# Side-chain replacements in an antibody Fv against a peptidase inhibitor family I36 protein

The target was a peptidase inhibitor family I36 protein from Actinomycetes.

Target sequence: MPTAAASASECGGGLVCIFNEANFGGFLGSRGPGIGIMNVSRNANDKMSSWINNTGGHAAWYQHANGGGKCHTMTPFSNNNYVGWWSNDTLTSWRTNRGC

Starting Fv, with VH and VL each numbered sequentially: VH: EVQLVQSGAEVKKPGSSVKVSCKASGGSFNSNGISWVRQAPGQGLEWMGVINPVNGVTNYAQKFQGRVTITADESTSTAYMELSSLRSEDTAVYYCARLIHDQDSDKYDYYWGQGTLVTVSS VL: NFMLTQPHSVSESPGKTVTISCTRSSGSIDDFYVQWYQQRPGSAPTTVIYDDNKRPSGVPDRFSGSIDSSSNSASLTISGLKTEDEADYYCQSAGSGHAYVVFGGGTKLTVL

Predicted structure:
């Protein structure tokens, strides 16, 4: 039985991380700084419910591929344990270093 | 009301350690990191490191790597910064600071503690 | 690692405009946002600009921030200078690795 704390430990310093479940369950992937807008893998598409940013820079995630649709900012050294029902399971692309 | 309240001033001898506390109130303790910044007398601001309370991950400035330890205790909503092997040049005001982001409104601001003077003298 | 270089001091008369520069030594100024902090004597810093050019609530619109990619620098501009603007000003940006957060050396603004 995975816990939010166990999956959350996957997000080390210098990484921005996305998770399938609220409270950081189900690690989907991570990115370091300096990565422009990139689409997530098929397995991660439209699955994110929570995120952690353990970098000193902002990051952003987007509703559609290639930075399309609504943009959401991930501020430095912060997290969101549930992105809300409007935004839940909509992440398709994201980037690091800058927010929206 | 977001507020950061730090422990009182300290006088330390060279070679010892100091541990400064920063109690956060207002908002969720785990959702935003707590950074530590120091300022020597007549000098500028110097970033020391940060902890993200959600998973306890720390990031330290290279200058302080190996001498600084930042921790957080969710049950008391308090972060701590411990600096070891103190030298006279560590005399400074130590601030905790926090960026609070209201993700619904997409507004955020920076909050600073009142500062803690640490004096290192032989 | 990188540095942010600011002029040590600037001065200008009330009602005039001053610009404080902040030059990044390595990596691109465009890669990470720049913040600006004001610090009056005996006080903790406060934010006057975040994300290159945005103002927190309560900061007057005579404070503005900008980025110049060609000189790899950021600038804080204060128009309509008032005597209460006399303070130290610090820029701050971020990077990867051990230099996650870096402050500039600070600029003392004197309003004469």
């Amino acid at each position: 039985m995975p816990t939010a704390a166990a999956s959350a430990s996957e997000c080390g310093g210098g990484l921005v991380c996305i998770f399938n479940e609220a409270n950081f369950g189900g690690f989907l992937g991570s990115r370091g700084p300096g990565i422009g807008i990139m689409n997530v893998s098929r397995n991660a598409n439209d699955k994110m419910s929570s995120w952690i940013n353990n970098t000193g820079g902002h990051a952003a995630w987007y509703q559609h591929a290639n930075g399309g649709g609504k943009c959401h900012t991930m501020t430095p050294f912060s997290n969101n344990n549930y992105v809300g029902w409007w935004s839940n399971d909509t992440l398709t692309s994201w980037r690091t270093n800058r927010g929206c | 009301e977001v507020q950061l309240v730090q422990s009182g001033a300290e006088v330390k001898k060279p070679g010892s350690s100091v541990k400064v506390s920063c109690k956060a109130s207002g908002g969720s303790f785990n959702s935003n990191g707590i950074s530590w910044v120091r300022q020597a007398p007549g000098q500028g601001l110097e970033w020391m490191g940060v902890i993200n309370p959600v998973n306890g991950v720390t990031n330290y400035a290279q200058k302080f790597q190996g001498r600084v330890t930042i921790t957080a205790d969710e049950s008391t909503s308090t972060a701590y910064m411990e600096l070891s092997s103190l030298r006279s040049e560590d005399t400074a005001v130590y601030y905790c600071a926090r960026l609070i982001h209201d993700q619904d409104s997409d507004k955020y601001d920076y909050y600073w503690g009142q500062g803690t003077l640490v004096t290192v003298s032989s | 690692n990188f540095m942010l270089t600011q002029p040590h001091s600037v001065s200008e008369s009330p009602g005039k405009t001053v610009t404080i520069s902040c030059t990044r030594s390595s990596g691109s100024i465009d890669d990470f946002y720049v913040q600006w902090y004001q610090q009056r004597p005996g006080s903790a810093p406060t934010t006057v600009i975040y994300d290159d050019n945005k103002r927190p609530s309560g900061v007057p619109d005579r404070f503005s921030g900008s980025i110049d990619s060609s000189s790899n620098s950021a600038s804080l501009t204060i128009s309509g200078l008032k005597t209460e603007d006399e303070a130290d000003y610090y820029c701050q940006s971020a990077g990867s690795g051990h230099a996650y957060v870096v402050f500039g050396g600070g600029t003392k603004l004197t309003v004469l």

Every structure and binding effect described here is a computational prediction, not a measurement.

## Round 1: VH p.Gly33Ser and VL p.Asp31Ile

Both original residues made hydrogen bonds through their backbones, VH Gly33 to the backbone of target Phe77 and VL Asp31 to target Asn97.

The predicted verdict on the pair was a large loss. The variant could not be placed reliably on the target, so no contacts explained the result. The starting Fv remained the working design.

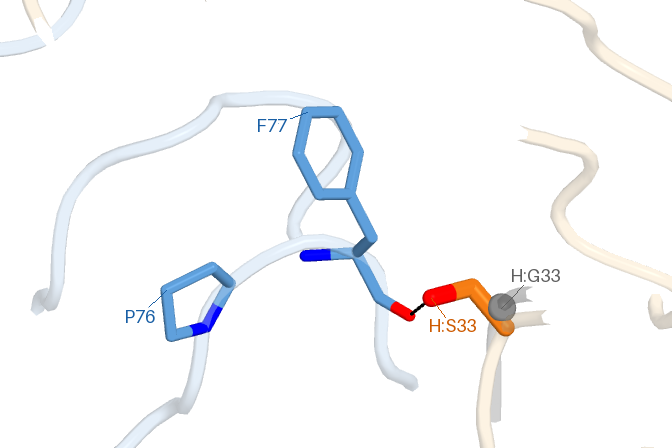
VH p.Gly33Ser is shown with the old residue in gray, the new in orange, and target Pro76 and Phe77 in blue. In every panel, a dashed line is a polar contact in that particular model; the description keeps to bonds found in a majority of the models.

## Round 2: VH p.Gly33His, VH p.Gln103Ile and VL p.Tyr100His

VH Gly33 bonded to the backbone of target Phe77, VH Gln103 touched and hydrogen-bonded to target Asn80, and VL Tyr100 had no lasting contact.

According to the prediction, this variant bound about as well as the working design, which was retained. VH His33 kept the backbone bond and added bonds to target Ser78 and Asn79. VL His100 met target Phe77, but VH Ile103 lost contact. Gains and losses may have cancelled.

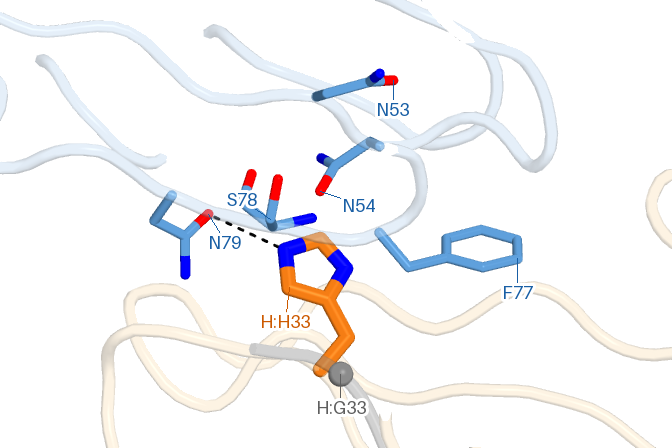
VH p.Gly33His is shown with target Asn54, Phe77, Ser78 and Asn79.

## Round 3: VH p.Asn55His and VL p.Asp31Asn

In CDR-H2, VH Asn55 hydrogen-bonded to the backbone of target Ala8 and Cys11. The backbone of VL Asp31 bonded to target Asn97.

The replacements appeared to impair predicted binding severely and were dropped. No dependable complex emerged. Histidine may have been unable to reproduce the amide's bonds, though neither change was tested alone.

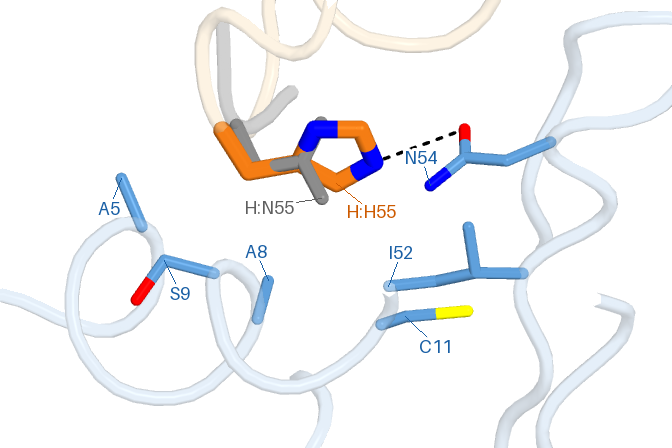
VH p.Asn55His is shown with target Ala8, Cys11 and Asn54.

## Round 4: VH p.Gly33Ile and VL p.Tyr33Leu

VH Gly33 paired with the backbone of target Phe77. VL Tyr33 lay against target His58 and Arg98 and bonded to the backbone of Gly99.

The variant was predicted to be strongly affinity-lowering and was discarded. Its binding position was uncertain, leaving the cause open. Bulk alone at VH 33 seemed a poor explanation, since histidine had fitted there.

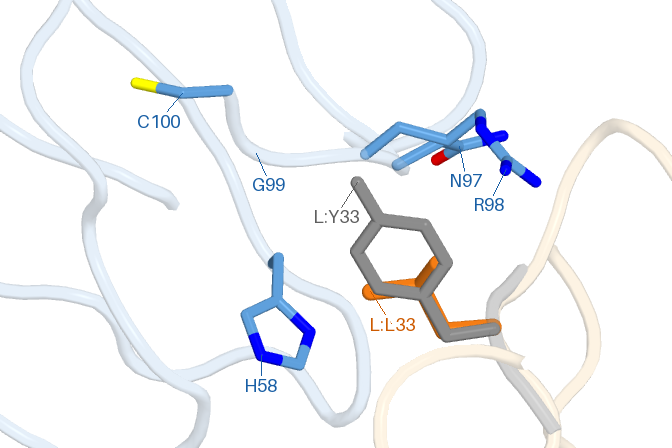
VL p.Tyr33Leu, laid onto the earlier design's pose, is shown with target His58, Arg98 and Gly99.

## Round 5: VH p.Ser31Asn and VL p.Asp51Leu

VH Ser31 shared a backbone hydrogen bond with target Asn79, while VL Asp51 in CDR-L2 hydrogen-bonded to target His58.

The computed verdict was a gain, and both replacements entered the working design. VH Asn31 kept the backbone bond, VL Leu51 rested against target His58, and VL Val101 reached target Phe77. Nonpolar contact with the histidine ring may have been worth more than a bond from a carboxylate, which is costly to strip of water.

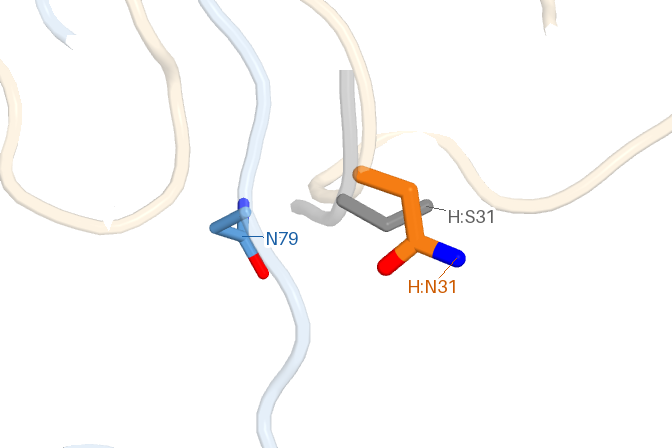
VH p.Ser31Asn is shown with target Asn79.

## Round 6: VH p.Asn31Thr and VL p.Ile29Trp

VH Asn31 held the backbone of target Asn79, whereas VL Ile29 made no consistent contact.

The prediction had this variant binding worse than the working design, so it was set aside. VH Thr31 kept the bond, and VL Trp29 only grazed target Arg98. Despite new contacts elsewhere, VL Phe32 left target Pro33 and Gly34, suggesting that the large indole disturbed CDR-L1.

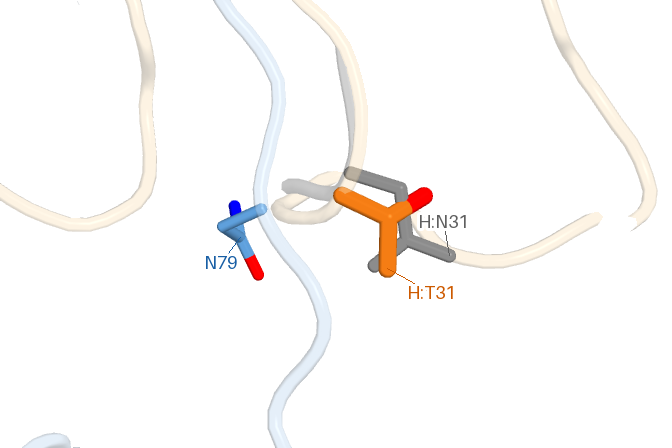
VH p.Asn31Thr is shown with target Asn79.

## Round 7: VH p.Asn52Asp, VH p.Val54Leu and VL p.Gly95Ala

VH Asn52 bonded to target Asn54 and the Ser78 backbone. VH Val54 sat against target Phe24, Ile52 and Asn79, and VL Gly95 brushed target Pro33.

Together the replacements appeared to weaken modelled binding greatly, and none was kept. VH Leu54 retained its neighbours, but VL Ala95 lost contact and VH Asp52 lost the bond to target Ser78, perhaps because a carboxylate cannot donate hydrogen bonds.

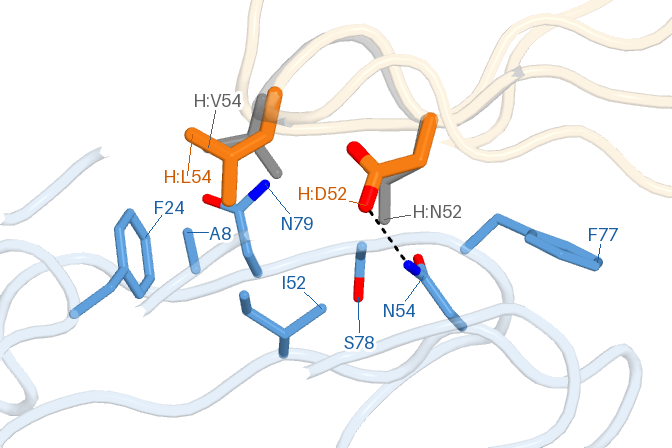
VH p.Val54Leu and p.Asn52Asp are shown with target Phe24, Ile52, Asn54 and Ser78.

## Round 8: VH p.Val50Leu and VL p.Phe32Asp

VH Val50 touched target Phe77, and VL Phe32 covered target Pro33, Gly34 and Gly57.

The prediction classed this variant as strongly affinity-lowering, and the working design stood. VH Leu50 still met target Phe77, while VL Asp32 hydrogen-bonded to target His58 instead of covering the patch. Those bonds probably could not replace an aromatic ring lying on proline and glycine, although the larger leucine may also have contributed.

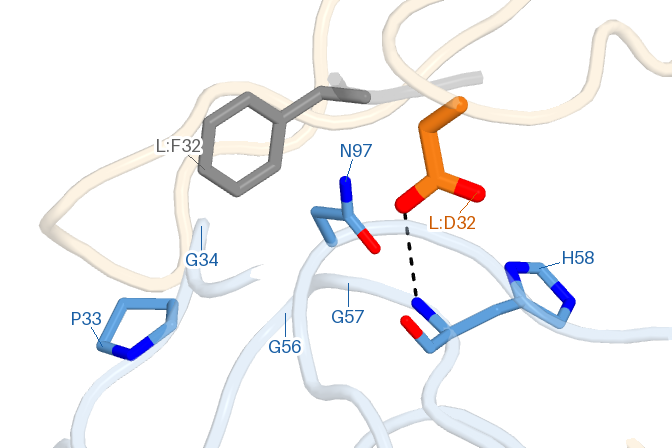
VL p.Phe32Asp is shown with target Pro33, Gly34, Gly57 and His58.

## Round 9: VH p.Asn59Met, VH p.His101Tyr and VL p.Val101Ile

VH Asn59 bonded to the backbone of target Asn54 and, like VL Val101, touched target Phe77. VH His101 lay against target Thr73 and Thr75.

The predicted verdict was a gain, and all three were carried forward. VH Met59 spanned target Gly13, Asn54 and Phe77, VL Ile101 added target Gly56, and VH Tyr101 kept both threonine contacts. Framework residue VH Trp47 also reached target Phe77, so a fuller hydrophobic enclosure of that ring plausibly helped.

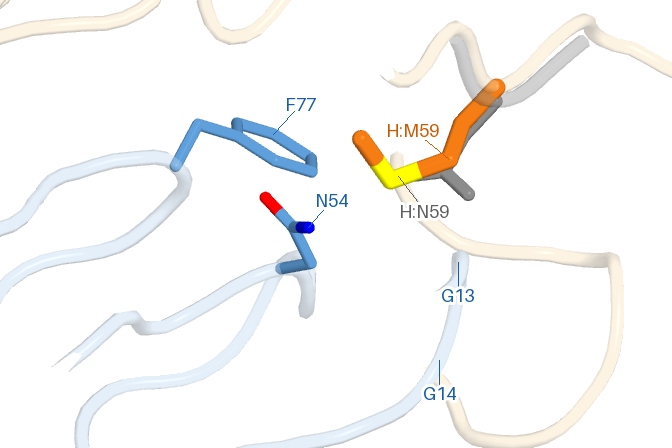
VH p.Asn59Met is shown with target Gly13, Asn54 and Phe77.

## Round 10: VH p.Val50Phe and VL p.Asp31Tyr

VH Val50 adjoined target Phe77, while VL Asp31 now only skimmed target Asn97 and Arg98.

According to the prediction, the variant bound far worse than the working design, and it was rejected. VL Tyr31 remained peripheral. VH Phe50 touched target Phe77, but VL Tyr100 lost the contact it had by then with that ring, possibly through crowding.

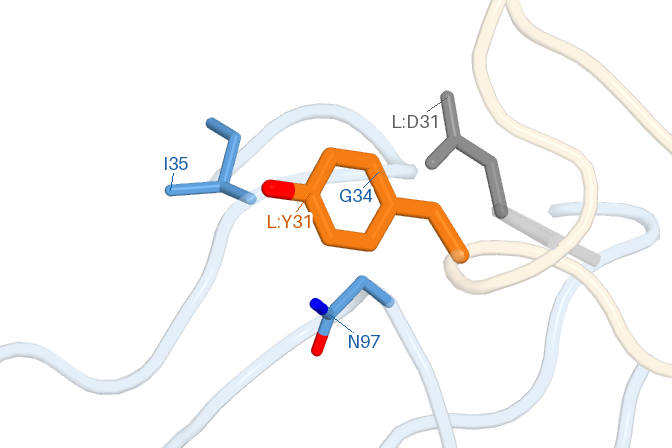
VL p.Asp31Tyr is shown with target Gly34, Ile35 and Asn97.

## Round 11: VH p.Tyr108Glu and VL p.Tyr33Thr

VH Tyr108 in CDR-H3 hydrogen-bonded to target His58 and leaned on it and Thr75. VL Tyr33 contacted target His58, Arg98 and the Gly99 backbone.

The pair appeared to improve predicted binding and joined the working design. VH Glu108 hydrogen-bonded to target His58 and Thr75. VL Thr33 also bonded to target His58 and still touched Arg98, while VH Tyr101 lost its threonine contacts. Smaller polar partners seemed to suit the histidine; the leucine tried earlier at VL 33 could offer no such side-chain bond.

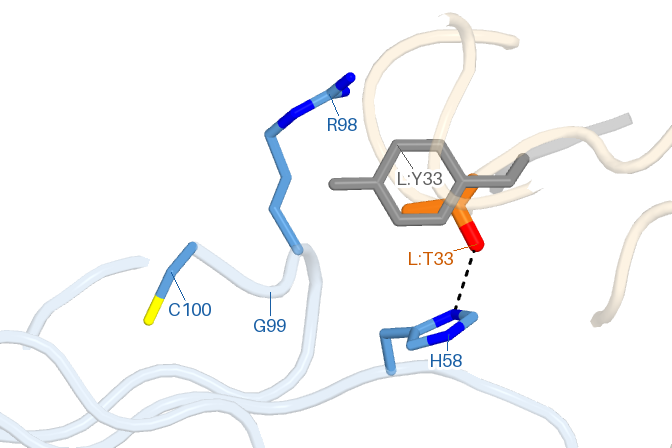
VL p.Tyr33Thr is shown with target His58, Arg98 and Gly99.

## Round 12: VH p.Asn55Asp and VL p.Ser96Thr

VH Asn55 still bonded to the backbone of target Ala8 and Cys11, and VL Ser96 rested on target Pro33.

This variant was computed to be affinity-lowering and was not adopted. VH Asp55 exchanged both bonds for one to target Asn54, and VL Thr96 scarcely reached the proline. As in round 3, losing the amide was a plausible cause.

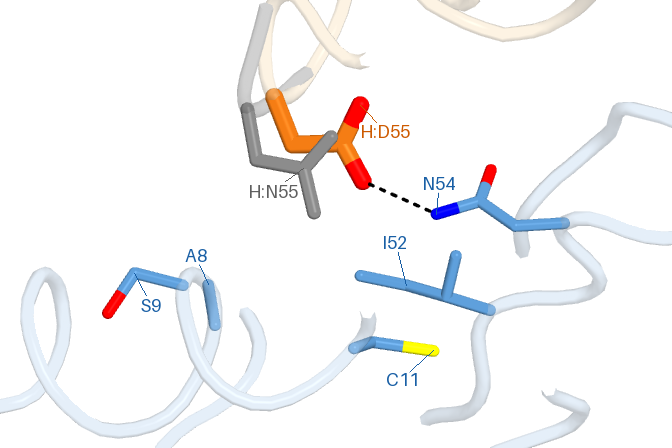
VH p.Asn55Asp is shown with target Ala8, Cys11 and Asn54.

## Round 13: VH p.Asn30Gly, VH p.Asn31Asp and VL p.Ser96Tyr

Both VH asparagines bonded through their backbones to target Asn79, and VH Asn30 also touched target Met1. VL Ser96 contacted target Pro33.

The predicted verdict was neutral, leaving the working design unchanged. The backbone bonds survived, as they required neither amide side chain. VL Tyr96 added packing and a hydrogen bond at target Gly34, perhaps offsetting the lost contact with target Met1.

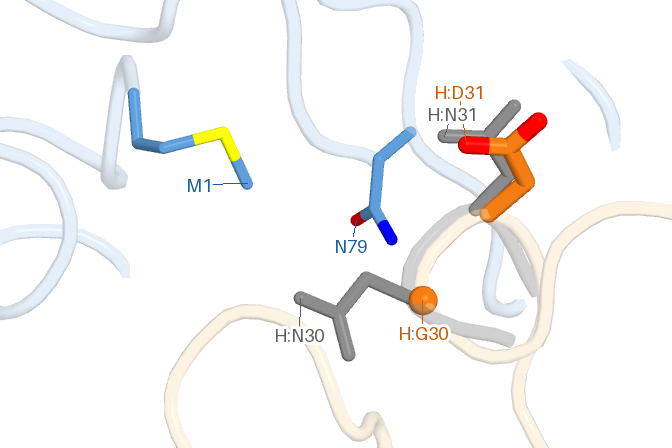
VH p.Asn31Asp and p.Asn30Gly are shown with target Met1 and Asn79.

## Round 14: VH p.Met59Ser and VL p.Asp31Leu

VH Met59 stretched across target Gly13, Asn54 and Phe77, while VL Asp31 lightly touched target Gly34 and Asn97.

By the prediction, this variant bound worse than the working design, which stayed. VL Leu31 remained marginal, and VH Ser59 merely brushed target Gly13. Serine was probably too short to supply methionine's packing.

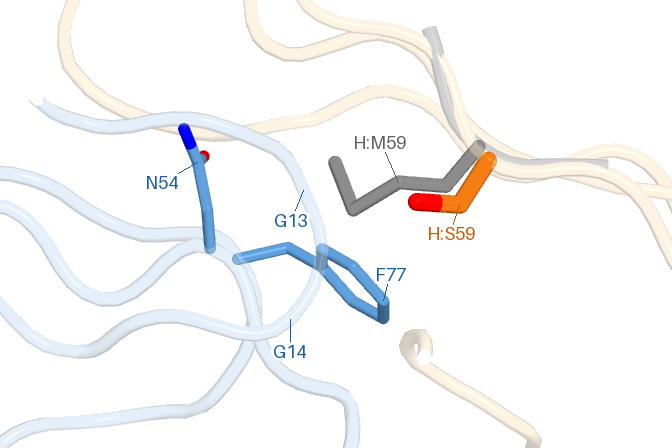
VH p.Met59Ser is shown with target Gly13, Asn54 and Phe77.

## Round 15: VH p.Asn32Asp and VH p.Val50Ile

VH Asn32 hydrogen-bonded to target Ser78, and VH Val50 lay against target Phe77.

The replacements appeared to impair modelled binding and were left out. Both contacts persisted, but VH Trp47 parted from target Phe77. Even one extra carbon may have crowded the pocket, although the new charge could also have mattered.

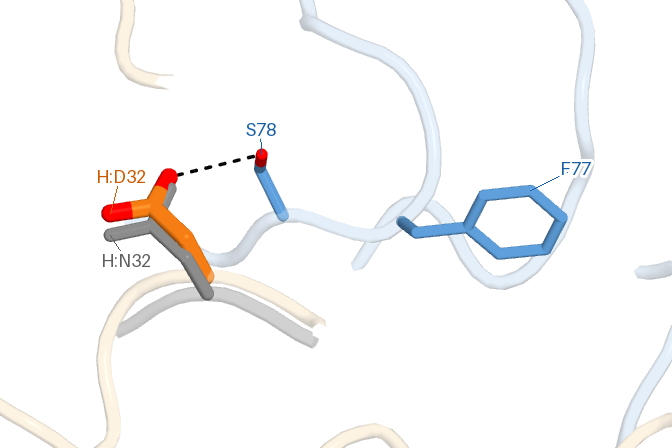
VH p.Asn32Asp is shown with target Phe77 and Ser78.

## The final design

The best design came from round 11 and was predicted to bind far better than the start, with a confidently modelled interface. It carried VH p.Ser31Asn, p.Asn59Met, p.His101Tyr and p.Tyr108Glu, with VL p.Tyr33Thr, p.Asp51Leu and p.Val101Ile.

Final sequence: VH: EVQLVQSGAEVKKPGSSVKVSCKASGGSFNNNGISWVRQAPGQGLEWMGVINPVNGVTMYAQKFQGRVTITADESTSTAYMELSSLRSEDTAVYYCARLIYDQDSDKEDYYWGQGTLVTVSS VL: NFMLTQPHSVSESPGKTVTISCTRSSGSIDDFTVQWYQQRPGSAPTTVIYLDNKRPSGVPDRFSGSIDSSSNSASLTISGLKTEDEADYYCQSAGSGHAYIVFGGGTKLTVL

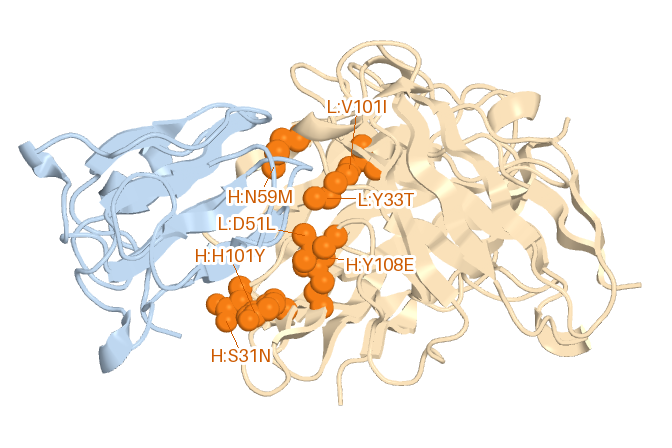
The final complex is shown with the target in pale blue, the binder in pale orange and the replaced side chains as orange spheres.

## What this target wants from a binder

Because replacements always came in groups, preferences at single positions remained inferences. Around target Phe77, the predictions favored a hydrophobic pocket of VH Trp47, VH Met59, VL Ile101 and a small VH Val50. Around target His58, they favored hydrogen bonds from VH Glu108 and VL Thr33 beside nonpolar VL Leu51.

They also favored keeping amides at VH 52 and 55, and an aromatic VL Phe32 over target Pro33 and Gly34. VH 30 and 31 held target Asn79 through their backbones and seemed more tolerant.

The predictions argued against enlarging VH Val50, shortening VH Met59, or placing aspartate at VH 52, VH 55 or VL 32. Every variant that replaced VL Asp31 also fared worse, though its sparse contacts did not explain why.